# Tuning a minibinder against a plant leucine-rich repeat protein

The target is an F-box/LRR-repeat protein 15/At3g58940/PEG3-like LRR domain-containing protein from the Brassicaceae, and the sequence used may be just one domain of it.

Target sequence: MWIGIAYAHHVRELELNATSNNRETFRFPRSLYNCETLETLKLRAWVLVDVPSQACLKSLRTLHLHYVDYKDHSSFPNLLFGCPNLENLLLRHNQYYGQIFTIAVPSLRTLTIYDYNDGKDFVGYVINAPSLKYLNIHGFKALNCCLIENAPELVEANIDKSLR

Starting binder, 79 residues: MDIEIEISENSLTLKRKDKSPVTIGIFSKKAIKEDDIPLKKGEDKLIVSKDGEIIKVKNDSDGVPVRYDYEKGIIIIVI

The site centers on two target strands, C145–E149 and E156–D160, and their neighboring loops. The binder's second and third strands pair with them through backbone hydrogen bonds. All structures here are computer models, and the binding outcomes are predictions drawn from them, not measurements.

Each candidate carries mutations in the binder and is compared with the reference, the best design so far.

## 1. L14I and K30W

With L14I and K30W, predicted binding is essentially unchanged. Position 14, in the binder's second strand, keeps its backbone hydrogen bond to target A157, while its side chain moves from target L154 to A157. Loop residue K30 only grazes the target, whereas tryptophan lies against target N144 and bonds to its backbone. Binder R16 loses its bond to the L154 backbone. Gains and losses may cancel, and neither mutation is kept.

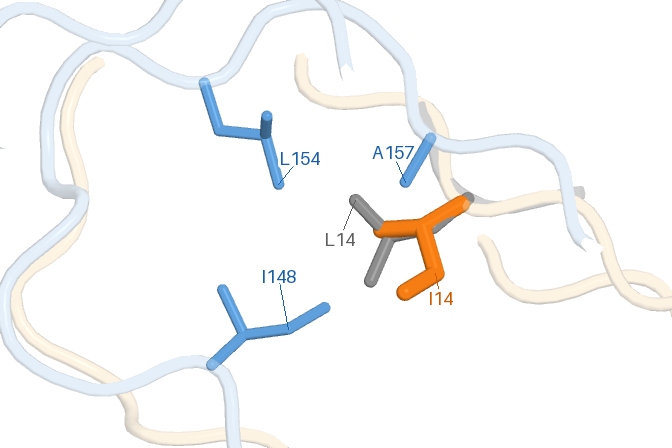
Binder L14I near target I148, L154 and A157, with the old side chain gray, the new one orange and target residues blue. Throughout, dashed lines are the polar contacts of just the one model drawn; the text counts only contacts that most of the models share.

## 2. T13F and S28L

The calculation strongly disfavors T13F with S28L. In the reference, strand residue T13 hydrogen-bonds to target N158, and loop residue S28 to the backbone of target N144. The candidate has no reliable pose to inspect, but both mutations replace a small hydroxyl-bearing side chain with a larger one that cannot make such bonds.

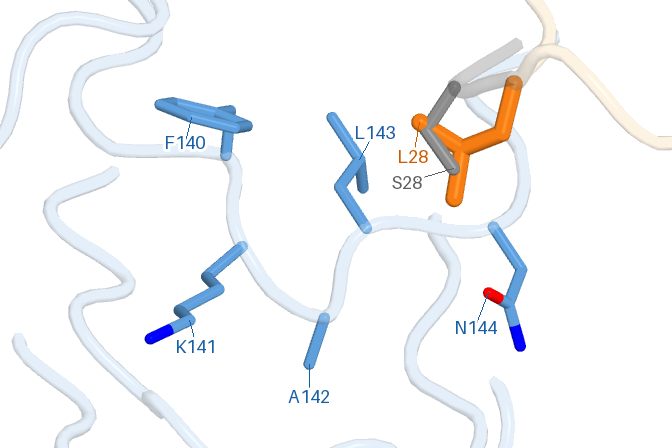
Binder S28L beside the target segment F140–N144.

## 3. K15R and I79D

Predicted affinity falls sharply for K15R and I79D, and the model cannot place the binder with confidence. K15 rests against target E156, and arginine preserves its charge. I79, the binder's last residue, lies against target F140 and K161. Putting a carboxylate beside that aromatic ring seems the likelier problem, although the pair does not isolate it.

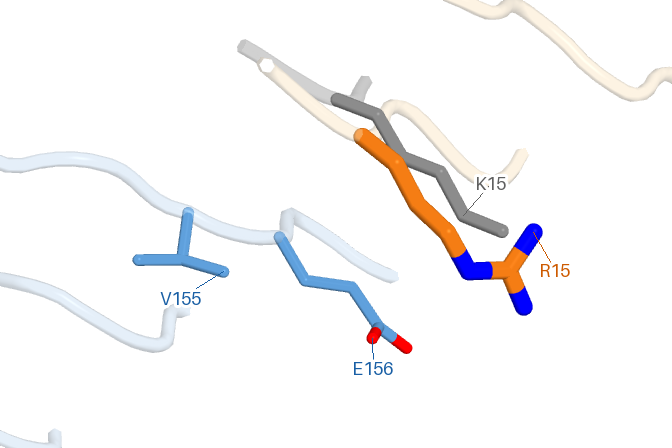
Binder K15R with target V155 and E156.

## 4. T23I and I26Q

T23I with I26Q, both in the third strand, ranks far worse and yields no trustworthy complex. T23 normally touches target L147 and E149 and bonds to the E149 backbone, while I26 nestles against target F140 and I159. One mutation removes a hydroxyl and the other brings a polar amide to a hydrophobic patch, so either could be costly.

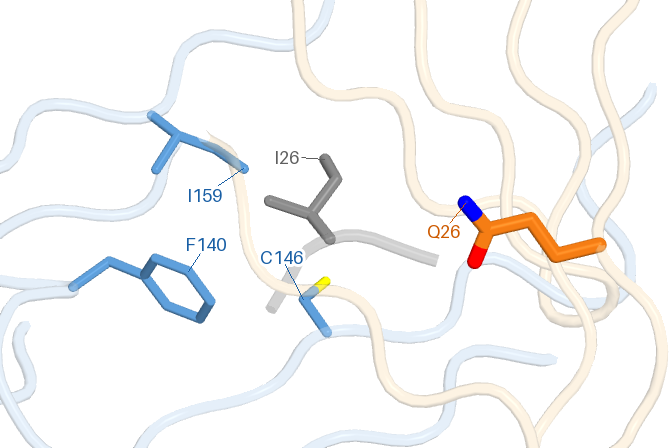
Binder I26Q, overlaid on the reference pose, with target F140, C146 and I159.

## 5. F27L and R67V

Together, F27L and R67V are predicted to destabilize the complex severely, leaving its geometry uncertain. F27 covers target C145, and leucine offers a smaller surface with no flat ring. R67, in the sixth strand, has no lasting contact with the target, so any effect there is probably indirect, perhaps through the binder's fold.

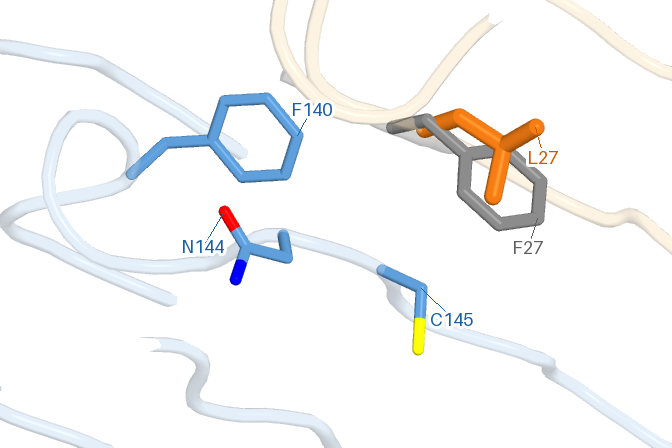
Binder F27L near target F140, N144 and C145.

## 6. L12I and G25L

Predicted binding is greatly reduced by L12I and G25L. Position 12 retains its backbone bond to target I159, and L25 packs against target L147, which glycine only brushes. Binder V22 gains backbone bonds to target N150 and A151, and T13 reaches target E156, while R16 and T23 lose packing on target P152 and E149, respectively. These contacts do not explain so large a drop.

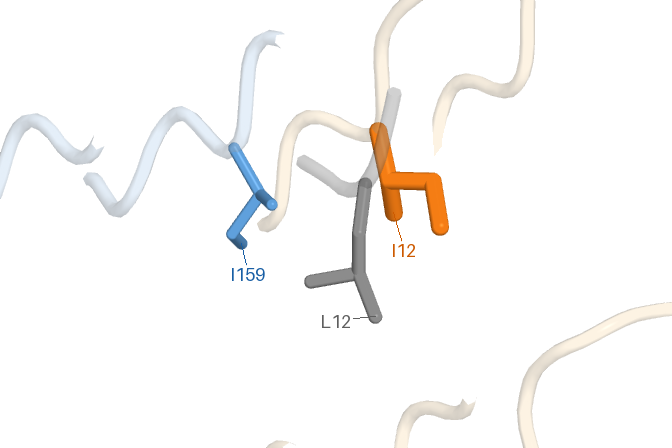
Binder L12I beside target I159.

## 7. L14V and I79V

The candidate carrying L14V and I79V ranks worse. V14 holds the backbone bond to target A157 but no longer reaches L154, and V79 loses steady contact with target F140 and K161. Binder S28 also gives up its side-chain bond to the N144 backbone. Each valine is a carbon smaller than the residue it replaces, and probably too short to fill the same space.

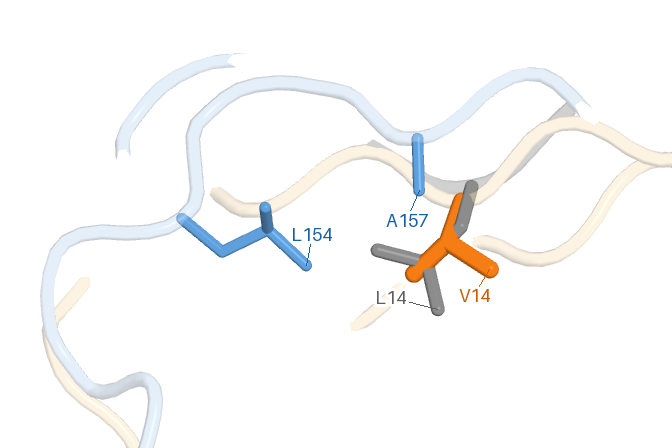
Binder L14V with target L154 and A157.

## 8. N10Y and I24L

N10Y and I24L are heavily disfavored by the calculation, with no dependable pose. Loop residue N10 makes a backbone bond to target K161, and strand residue I24 both pairs with and packs against target I148. Tyrosine may crowd the loop, or leucine, branched farther from the backbone, may suit the strand less well.

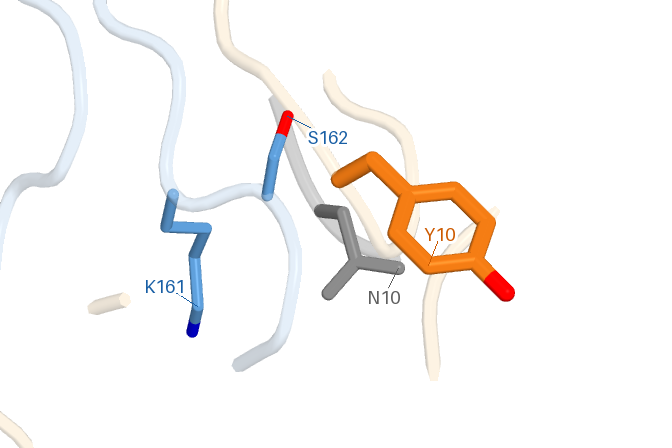
Binder N10Y near target K161 and S162.

## 9. S28G and I79V

Combining S28G with I79V makes predicted affinity fall steeply. Glycine loses serine's hydrogen bonds to target N144 and only skims L143 and N144, while V79 again lacks a steady contact. Candidate 7 shares I79V and suffers less, which suggests that losing the serine costs more than shortening L14.

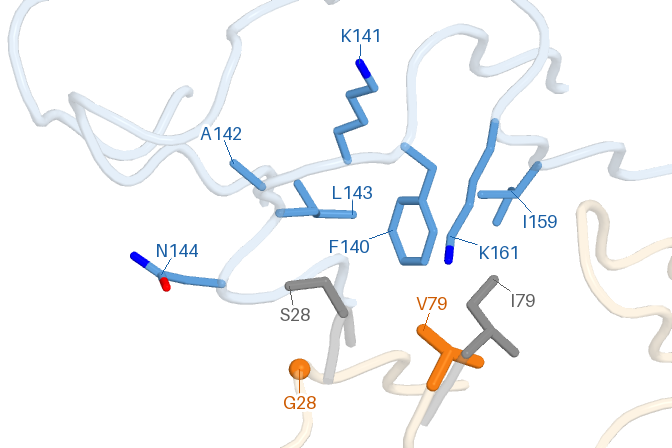
Binder S28G and I79V with target F140–N144, I159 and K161.

## 10. L12G and G25F

L12G plus G25F ranks far below the reference, and no convincing complex emerges. Glycine at 12 could loosen the strand that pairs with target I159. Phenylalanine at 25 adds a ring where glycine sits close to target C146 and L147. Candidate 6 also enlarges position 25, so crowding is a possible shared cause.

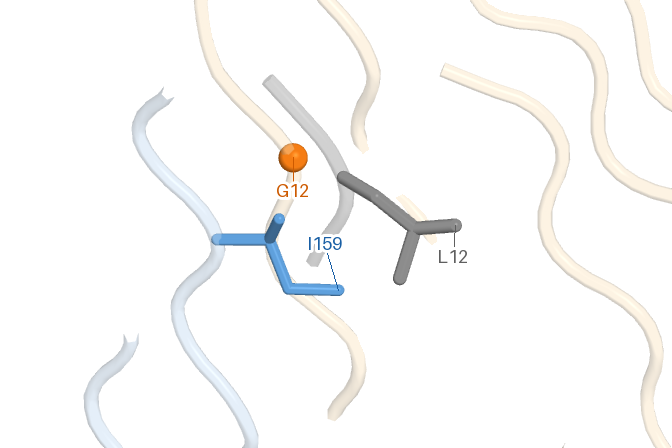
Binder L12G next to target I159.

## 11. I26T and A31H

For I26T and A31H, predicted binding is much reduced and the pose is unresolved. Threonine keeps isoleucine's branching but offers target F140 and I159 a smaller, more polar surface. Histidine adds bulk to a loop where A31 lightly touches target F122, L143 and N144. The reference is still the starting design.

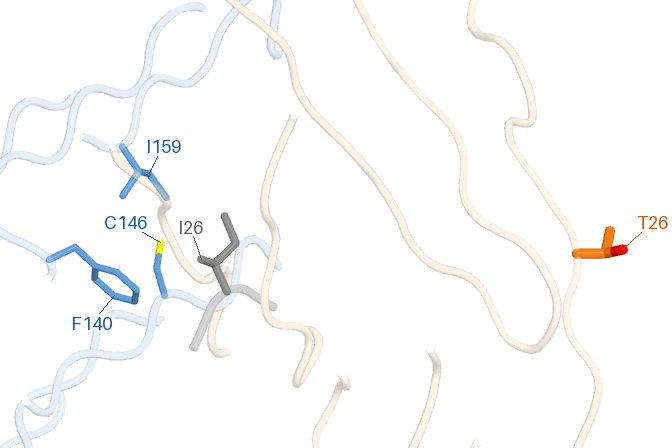
Binder I26T, superimposed on the reference pose, with target F140, C146 and I159.

## 12. L14I and I79F

L14I with I79F is predicted to stabilize the complex. As in candidate 1, I14 packs on target A157 and binder R16 loses its bond to the L154 backbone. F79 keeps the contacts with target F140 and K161 and extends to I159, plausibly because its ring covers more of the hydrophobic patch. Since L14I brings no net gain alongside K30W, I79F is the likelier contributor, though it is never tested alone. Both mutations enter the new reference.

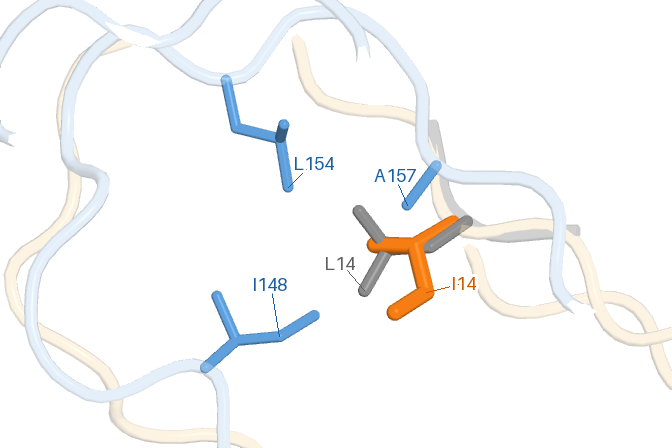
Binder L14I among target I148, L154 and A157.

## 13. I26M and F79D

Against this new reference, I26M with F79D ranks far worse and cannot be reliably positioned. Both original side chains lie on target F140 and I159. Methionine is hydrophobic but more flexible than isoleucine, and aspartate replaces the ring with a charge, so the pair probably disrupts packing on one patch from two positions.

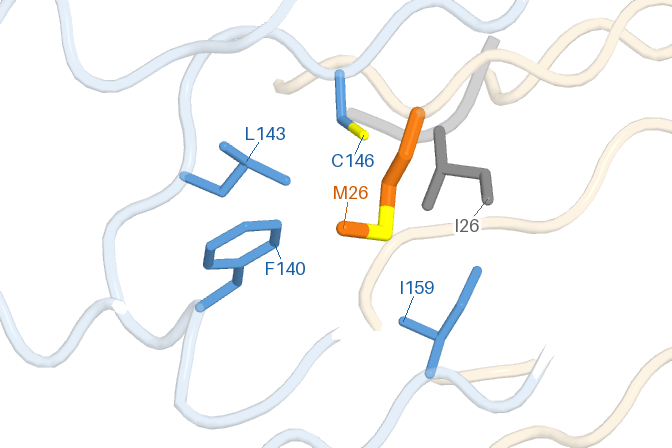
Binder I26M with target F140, L143, C146 and I159.

## 14. I26A and A31D

Predicted affinity drops a long way with I26A and A31D. A26 loses the packing on target F140 and I159 and the backbone bond to C146, while D31 loses alanine's contact with target N144. Binder S28 sheds backbone contacts with L143 and N144, and T23 leaves L147. New contacts from binder S11 to target D160 and from F79 to K161 apparently cannot offset a loosened third strand.

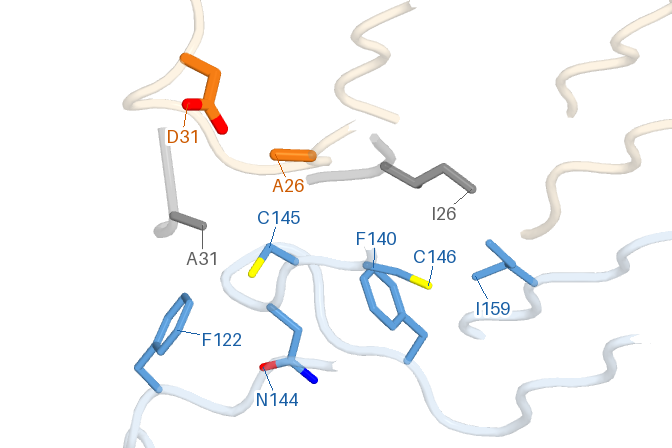
Binder I26A and A31D with target F122, F140, N144–C146 and I159.

## 15. R16Y and S28Q

The calculation weighs strongly against R16Y and S28Q. Y16 still packs on target L154 and pairs with V155, but lacks arginine's hydrogen bonds to the A151 and P152 backbone. Q28 touches target L143 and N144, yet trades serine's bonds there for one to the K141 backbone. Neither replacement seems to have the geometry these loops accept.

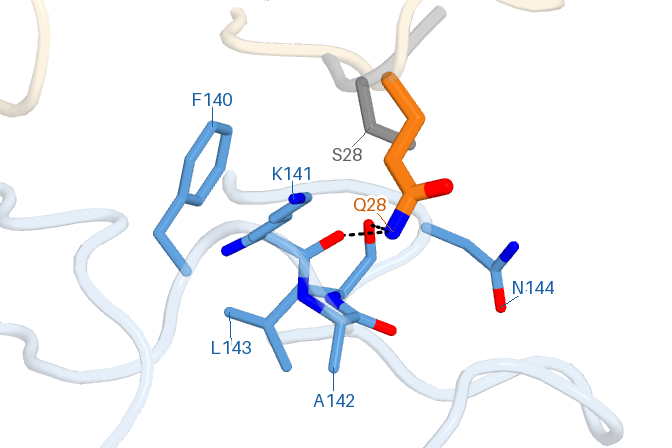
Binder S28Q alongside target F140–N144.

## 16. L12Y and I26V

L12Y and I26V are predicted to destabilize the complex greatly, and no clear pose remains. In the reference, both positions pack against target I159, and I26 also meets F140. Tyrosine may be too bulky and valine too short. Even this conservative change at 26 accompanies a large loss, though L12Y could be responsible.

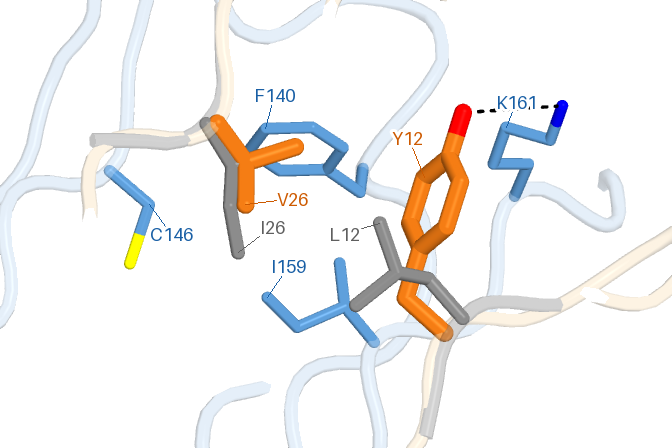
Binder I26V and L12Y with target F140, C146, I159 and K161.

## 17. R16K and S20K

Predicted binding improves with R16K and S20K. K16 gives up the bond to the target A151 backbone but keeps those to P152 and V155, along with the packing on L154. Loop residue 20 only grazes A151 and P152, before and after.

Nearby, binder P21 settles on P152 and V22 gains backbone bonds to target N150 and A151, while T23 leaves L147 and S28 loses its bond to L143. A better-seated loop may explain the gain, but the same V22 bonds appear in the disfavored candidate 6, so they are no guarantee. Both mutations are kept, and neither can be credited alone.

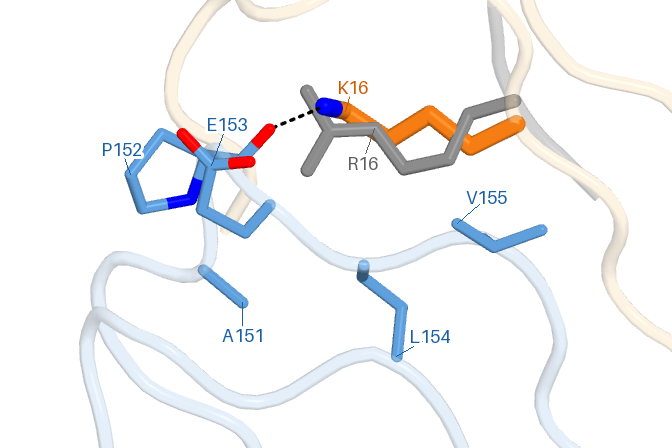
Binder R16K beside the target loop A151–V155.

## What this target wants from a binder

Candidate 17 is the best design overall. It carries L14I, R16K, S20K and I79F and ranks better than the start, with a confidently modeled interface.

Final sequence: MDIEIEISENSLTIKKKDKKPVTIGIFSKKAIKEDDIPLKKGEDKLIVSKDGEIIKVKNDSDGVPVRYDYEKGIIIIVF

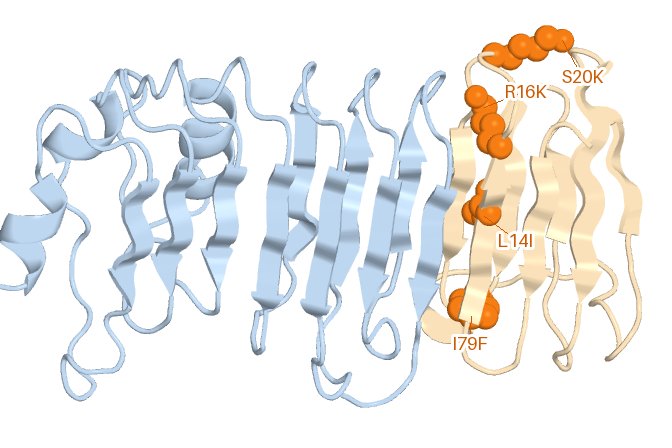
The final complex, with the target pale blue, the binder pale orange and side chains that differ from the start as orange spheres.

The predictions favor preserving the backbone pairing of binder positions 10–16 with target V155–K161, and of positions 22–28 with target N144–A151. On that framework they favor hydrophobic side chains of the right size: leucine at 12 against I159, isoleucine or leucine at 14, isoleucine at 24 against I148, and phenylalanine at 27 over C145. Isoleucine at 26 covers F140 and I159, and every candidate replacing it ranks far worse. Phenylalanine is preferred at 79, where it lies on I159 and K161 in the final model.

Among the polar positions, the favored models have threonine at 13 for target N158, serine at 28 for N144, and a long, basic side chain at 16 for the P152 backbone. Binder K19, never mutated here, forms a salt bridge with target E153.

The calculations argue against aspartate or valine at 79, bulk at 25, tyrosine at 16, and swapping the small residues at 28 and 31. Because every candidate changes two positions, these preferences remain inferences about predicted binding.